# Shaping a minibinder for a mixed helical surface

How can a small protein shield oily and aromatic side chains from water while satisfying the polar and charged groups between them? That is the problem posed by this largely helical site on a DUF6817 domain-containing protein from Kyanoviridae.

Target sequence: MKSTNECIDYIYSMSSNIPHSNITLASHLFGTYSILKRMDAPEYVCLAGLFHSIYSTDEFNCELPVERETVKYYIGEMAEELVFLFCHFRSKDYTILKSENKDLMFINLANMIEHYSELKSDDLKEMIELYQCKLQSDV

Starting binder, 75 residues: MSPKFEEALKKLRKALEEFRRAVERGSSKEDIDKAYFDAAKRLSGLLKIADPNDKEASREAKKLMYEFLDALDKI

Predicted starting complex, target first:
Amino acid sequence: MKSTNECIDYIYSMSSNIPHSNITLASHLFGTYSILKRMDAPEYVCLAGLFHSIYSTDEFNCELPVERETVKYYIGEMAEELVFLFCHFRSKDYTILKSENKDLMFINLANMIEHYSELKSDDLKEMIELYQCKLQSDV
Amino acid sequence: MSPKFEEALKKLRKALEEFRRAVERGSSKEDIDKAYFDAAKRLSGLLKIADPNDKEASREAKKLMYEFLDALDKI
Repeated sequence: MKSTNECIDYIYSMSSNIPHSNITLASHLFGTYSILKRMDAPEYVCLAGLFHSIYSTDEFNCELPVERETVKYYIGEMAEELVFLFCHFRSKDYTILKSENKDLMFINLANMIEHYSELKSDDLKEMIELYQCKLQSDV
Repeated sequence: MSPKFEEALKKLRKALEEFRRAVERGSSKEDIDKAYFDAAKRLSGLLKIADPNDKEASREAKKLMYEFLDALDKI
């Protein structure tokens, strides 16, 4: 695994010029990492948050030439598995909400909180509250 | 570096200092949150206007990202 600063360097270089709503992808990914740190999530979950959009998906096609082995080299196999799953879920919010994978729920919660801090939305706020409620009831 | 980027850099440094001080003082969670979100918003704004081909700007942006992370680790 690489250091966290090396992971940040990699994400910055890959994503600093990619638009993402009103900000850059690099900003969104770093913001998601930062929110997970504030939630006191395990480091592998935080690193998965930092990388959570690096693979192209139906909903976001960044067309970055990124191989899974490269991502595993930076963040380890456990974190990379979370990134792979996160990128490939369809109807992501509800699929993850109903899952038994708390790590993915934390990642998507942080993802939505970062989006909400940039663009307020009643629909987004409602989804955030559903995730918070679900995580609270699952000890 | 452009003058717009240099202005954003100055503002982010100030916001990061305020965030770091709030954490060091053990301020309330509400005060730490306010300082965090202000610094995060300024970092987002800085990265939006960064010229990816400007190596000096990229170096400065990454330095501030590391400093932000260091402050986070102290919460």

Every structure here, and every gain, loss or lack of change, is a computational estimate rather than a measurement. Each trial makes replacements in the parent, the best binder so far.

## L47I/K48L/S58V

The binder's Leu47 rests against the target's Tyr12 and Ser27, while Lys48 hydrogen-bonds to the target's Asn22 backbone and Ser58 to its Tyr12. What does L47I/K48L/S58V do?

The modelled interaction gets much weaker, with no reliable binding arrangement. The replacements remove hydrogen-bonding groups and reshape a packing side chain, but their effects cannot be separated.

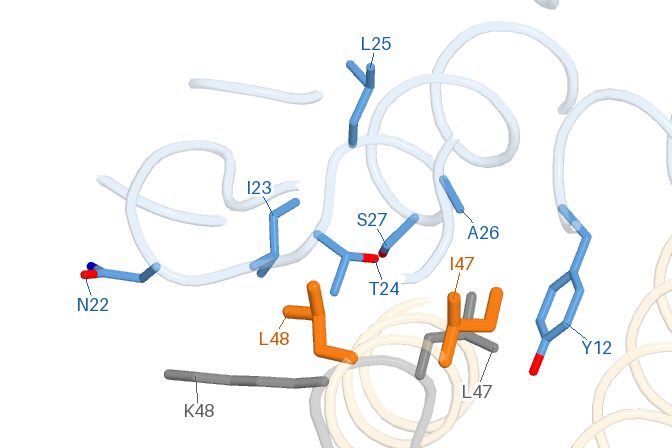
L47I/K48L overlaid on the parent's pose near target Tyr12, Asn22 and Ser27, with old side chains gray, new ones orange and target residues blue. Only one of the repeated predictions is pictured each time, with dashes for its possible hydrogen bonds; only those that persist from model to model count as bonds in the text.

## F37M

The binder's Phe37 only grazes the target's Arg38. How does F37M fare?

It is predicted to be beneficial and enters the parent. Met37 makes no lasting contact, but binder Ser44 and Lys48 now reach target Glu118, and binder Tyr36 hydrogen-bonds to target Ser34. The benefit may be indirect, with flexible methionine letting the helix settle differently.

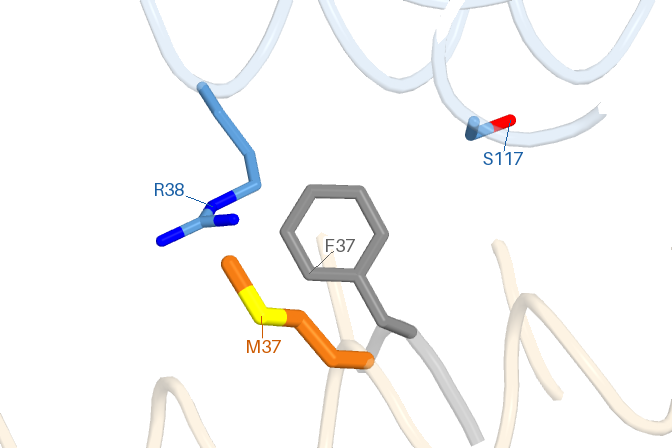
F37M near target Arg38 and Ser117.

## Y36Q/S44P

Binder Tyr36 hydrogen-bonds to target Ser34 and leans on Arg38; binder Ser44 hydrogen-bonds to target Ser27 and Glu118. What follows from Y36Q/S44P?

The pair is predicted to be strongly deleterious, leaving the binder's placement uncertain. Proline lacks the backbone hydrogen a helix needs and is a plausible cause, though it is not tested alone.

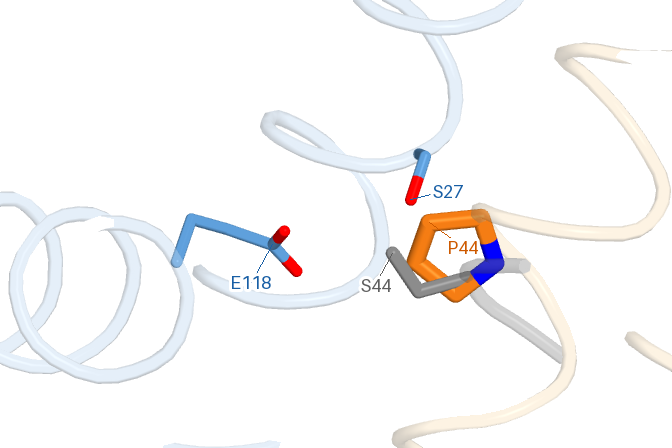
S44P overlaid on the parent's pose near target Ser27 and Glu118.

## L47F/A50D/F68L

Binder Leu47 meets target Tyr12 and Ser27, binder Ala50 brushes Tyr12, and binder Phe68 lies against target Phe30. What happens with L47F/A50D/F68L?

The modelled interaction weakens sharply, and no dependable complex emerges. Crowding at 47, a charge beside Tyr12 or the lost ring at 68 could each contribute.

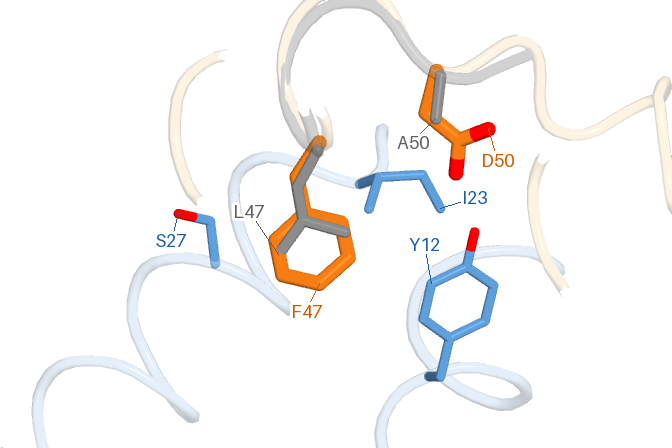
L47F/A50D overlaid on the parent's pose near target Tyr12, Ile23 and Ser27.

## S44A/P52Q/A61T

Binder Ser44 bonds to target Ser27 and Glu118, while binder Pro52 and Ala61 touch target Ser16 and Tyr12, respectively. Where does S44A/P52Q/A61T lead?

The modelled interaction gets stronger, and all three replacements carry forward. Gln52 hydrogen-bonds to the target's Ser16 and its Tyr12 and Ser13 backbone, Thr61 keeps the Tyr12 contact, and Ala44 lightly touches Ile23 and Ser27. The loop's new bonds may offset those lost at 44, although no replacement is isolated.

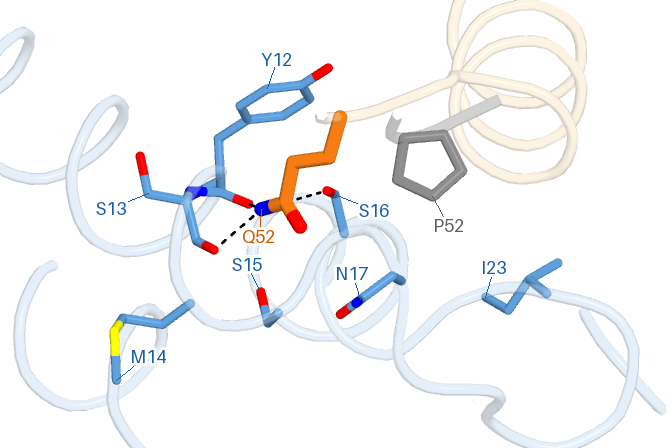
P52Q near target Tyr12, Ser13 and Ser16.

## Q52L/Y66F

Binder Gln52 hydrogen-bonds around target Tyr12, Ser13 and Ser16; binder Tyr66 covers target Asn5 and Asp9 and bonds to the latter. What is the effect of Q52L/Y66F?

A much weaker interaction is predicted, so the parent stays. Leu52 contacts target Tyr12, Ser15, Ser16 and Ile23, and Phe66 contacts Asn5 and Ile8. Neither side chain can hydrogen-bond, and the new packing apparently fails to compensate.

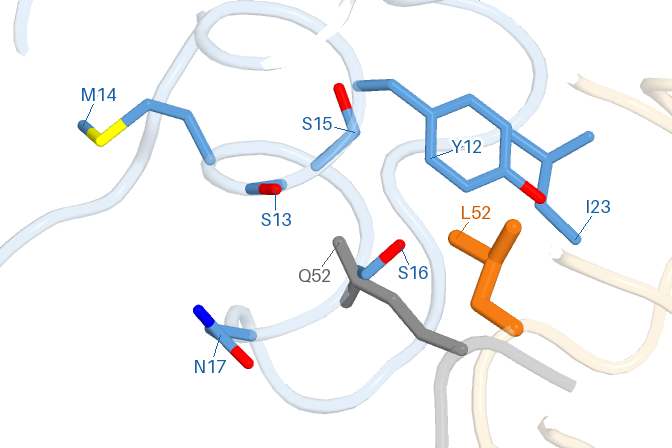
Q52L near target Tyr12, Ser15, Ser16 and Ile23.

## A40I

Binder Ala40 has no persistent contact with the target. What does A40I change?

The modelled interaction strengthens, giving a new parent. Ile40 reaches target Phe30, while binder Ala44 settles against target Ile23 and binder Leu47 against Ala26. The larger hydrophobic side chain probably fills space that alanine leaves empty.

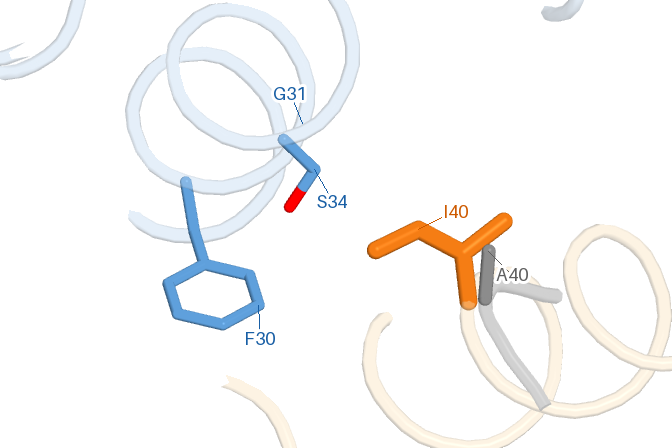
A40I near target Phe30, Gly31 and Ser34.

## F68H

Binder Phe68 sits against target Phe30. How does F68H compare?

This replacement is predicted to be highly deleterious, with no trustworthy placement of the binder. Histidine is smaller and more polar, suggesting that this spot needs a large nonpolar ring.

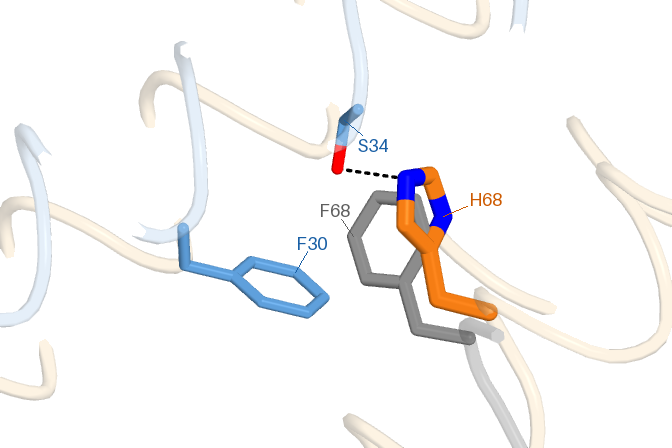
F68H near target Phe30 and Ser34.

## Y66R

Binder Tyr66 covers target Asn5, Ile8 and Asp9, and hydrogen-bonds to Asp9. What comes of Y66R?

The modelled interaction becomes far weaker. Arg66 forms a salt bridge with Asp9 and touches Asn5, but loses Ile8. An exposed charge pair seems a poor substitute for the ring's broad surface.

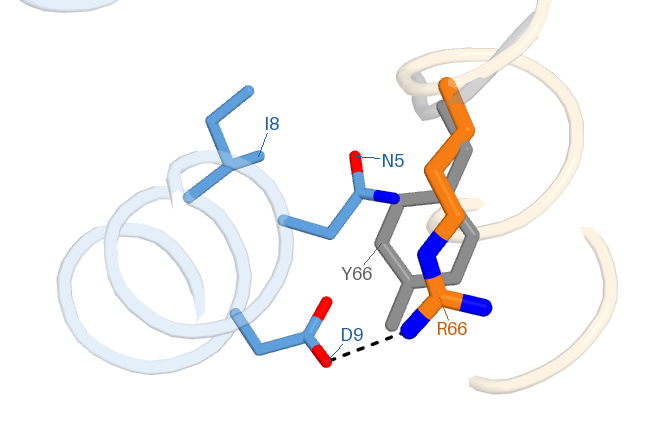
Y66R near target Asn5, Ile8 and Asp9.

## L43A/A44L/K62Y

Binder Leu43 contacts target Phe30, binder Ala44 contacts Ile23, and binder Lys62 lies along Asp9 and Tyr12. How does L43A/A44L/K62Y turn out?

The set is predicted to be severely deleterious, and the docking becomes uncertain. It may open a gap beside Phe30 while crowding the other two positions.

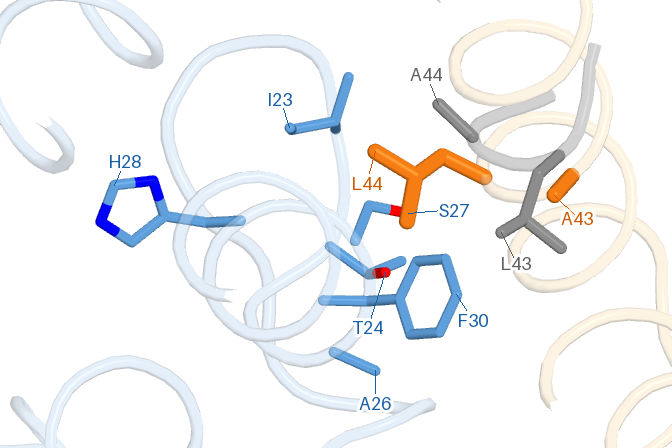
L43A/A44L overlaid on the parent's pose near target Ile23, Ser27 and Phe30.

## Y36N/S58V

Binder Tyr36 lies on target Ser34 and Arg38, and binder Ser58 touches and hydrogen-bonds to target Tyr12. What results from Y36N/S58V?

The pair is predicted to be beneficial and is kept. Asn36 hydrogen-bonds to Ser34 while still touching Arg38, and Val58 rests on Tyr12. Binder Phe19, Lys29 and Ile32 gain contacts with Arg38, perhaps because the smaller residue at 36 allows a closer approach. Credit cannot be divided, but S58V, also present in the first trial, is evidently tolerated here.

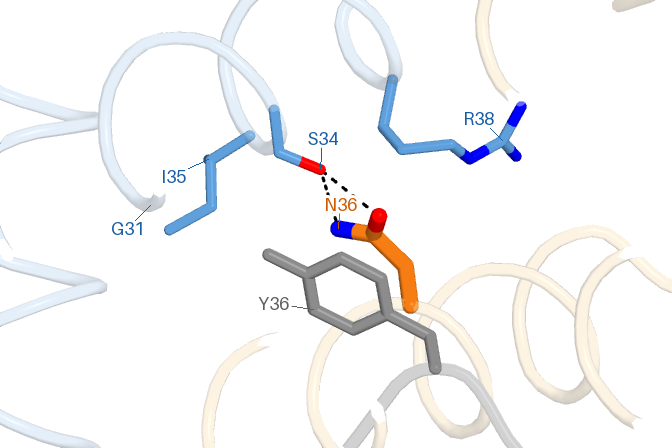
Y36N near target Ser34 and Arg38.

## L72F

Binder Leu72 touches target Tyr33, Ser34 and Lys37. What does L72F do to the interface?

It is predicted to be neutral, and leucine stays. Phe72 trades Tyr33 for target Arg38, while binder Asp73 loses its salt bridge to Lys37. Gains and losses appear to balance.

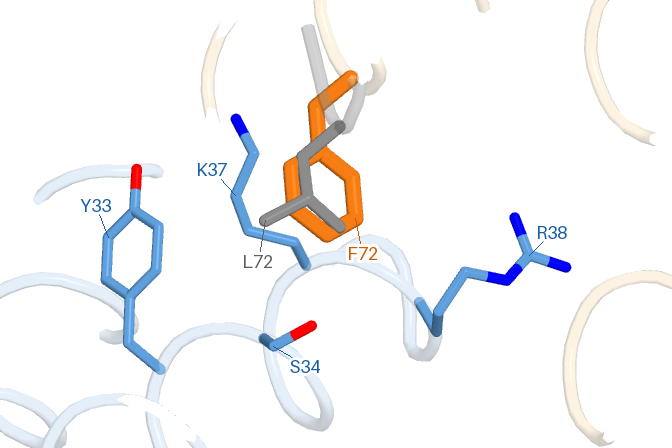
L72F near target Tyr33, Ser34, Lys37 and Arg38.

## D33N/A44I/K62E

Binder Asp33 forms a salt bridge with target Arg38, while binder Ala44 and Lys62 contact target Ile23 and Tyr12, respectively. What happens under D33N/A44I/K62E?

The modelled interaction gets far weaker, with no well-defined complex. Possible causes include the neutralized charge at 33, bulk at 44 and a new negative charge near target Asp9.

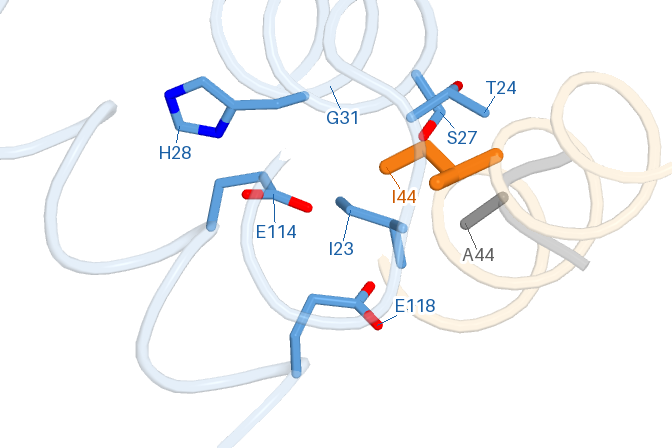
A44I overlaid on the parent's pose near target Ile23, Ser27 and Glu118.

## I32V/D33E/I75A

Binder Ile32 and Ile75 flank target Arg38, which pairs with binder Asp33. How does I32V/D33E/I75A fare?

The modelled interaction is essentially unchanged, so the parent is retained. Val32 and Ala75 only skim Arg38, but Glu33 keeps the salt bridge and adds packing, which may compensate.

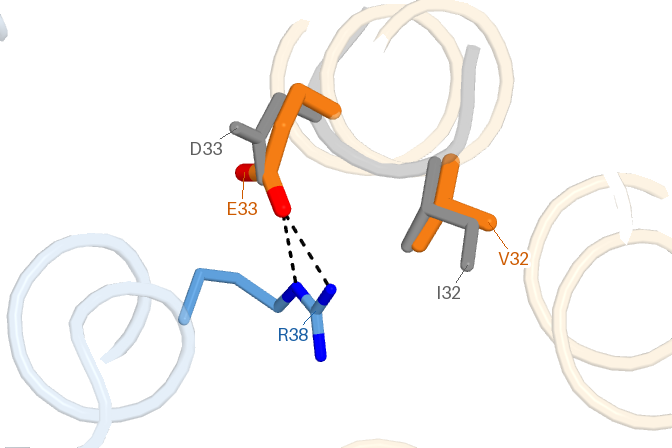
I32V/D33E near target Arg38.

## F68I/L69Y

Binder Phe68 meets target Phe30, and binder Leu69 nestles among target Thr4, Asn5, Ile8, Phe30 and Tyr33. What follows from F68I/L69Y?

A large weakening is predicted. Tyr69 hydrogen-bonds to Ser34 and the Phe30 backbone on the target, but Ile68 and binder Leu43 both lose Phe30. Poorer coverage of that ring is a likely reason, consistent with the other replacements at 68, though Tyr69 may share responsibility.

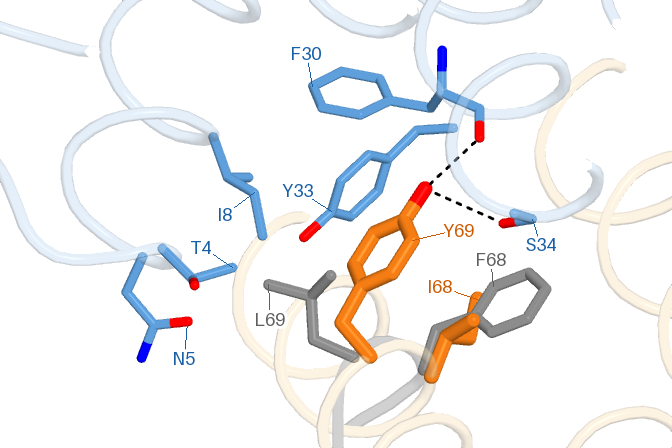
F68I/L69Y near target Ile8, Phe30, Tyr33 and Ser34.

## Y66F

Binder Tyr66 touches target Asn5 and Asp9, hydrogen-bonding to Asp9. What does Y66F do alone?

The predicted effect is neutral, and tyrosine remains. Phe66 lies on target Asn5 and Ile8, so the ring seems to matter more than the hydroxyl. This points to Q52L as the costly part of Q52L/Y66F, although that trial had a different parent.

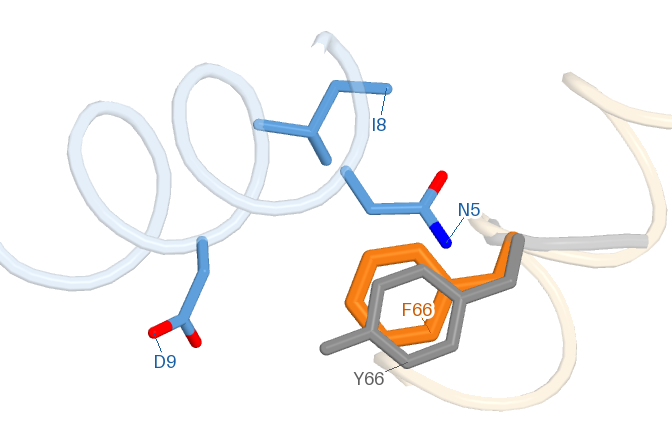
Y66F near target Asn5, Ile8 and Asp9.

## M37S/I40M/K62Q

In this parent, binder Met37 contacts target Ile35 and Ile113, binder Ile40 covers Gly31, Ser34 and Ile35, and binder Lys62 touches Tyr12. Where does M37S/I40M/K62Q lead?

The modelled interaction gets weaker, and the set is dropped. Ser37 has no stable contact, Met40 shifts to target Phe30 and Gly31, and Gln62 adds a hydrogen bond to Asp9. Uncovering the target's isoleucines may cost more than that bond returns.

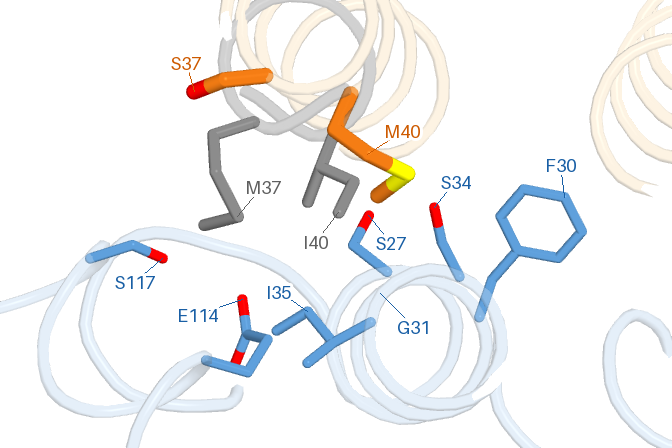
M37S/I40M near target Phe30, Gly31 and Ile35.

## The resulting binder

The best design carries Y36N/F37M/A40I/S44A/P52Q/S58V/A61T. Its modelled interaction is much stronger than the starting binder's, and its interface is confidently predicted.

Final sequence: MSPKFEEALKKLRKALEEFRRAVERGSSKEDIDKANMDAIKRLAGLLKIADQNDKEAVRETKKLMYEFLDALDKI

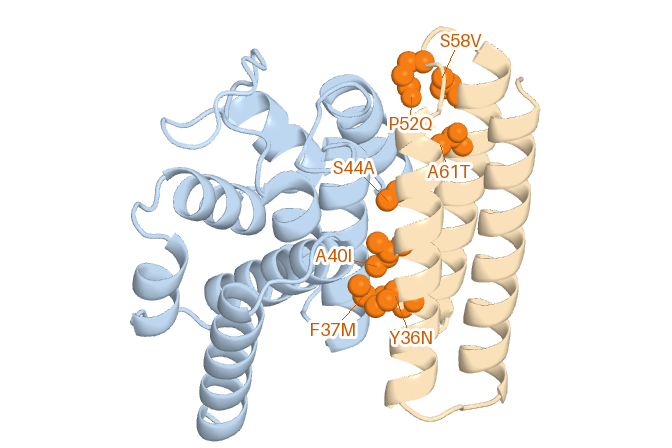
The final complex, with the target pale blue, the binder pale orange and side chains that differ from the start as orange spheres.

## What does this target want from a binder?

The predictions favor nonpolar cover for the target's aromatic residues. Binder Leu43, Met65, Phe68 and Leu69 surround Phe30, while Leu47, Val58, Thr61, Lys62 and Met65 gather around Tyr12. Single replacements support phenylalanine at 68, isoleucine at 40 and an aromatic ring at 66. Binder Met37 adds hydrophobic contact with target Ile35 and Ile113.

Combined replacements suggest, less firmly, a small residue at binder position 44, a hydrogen-bonding glutamine at 52, asparagine at 36 beside target Ser34, and an acid at 33 facing target Arg38. Position 72 accepts leucine or phenylalanine.

The predictions disfavor histidine at 68 and arginine at 66. They also counsel caution with proline or bulk at 44, leucine at 52, and any change that gives up packing on the target's Phe30 for new hydrogen bonds.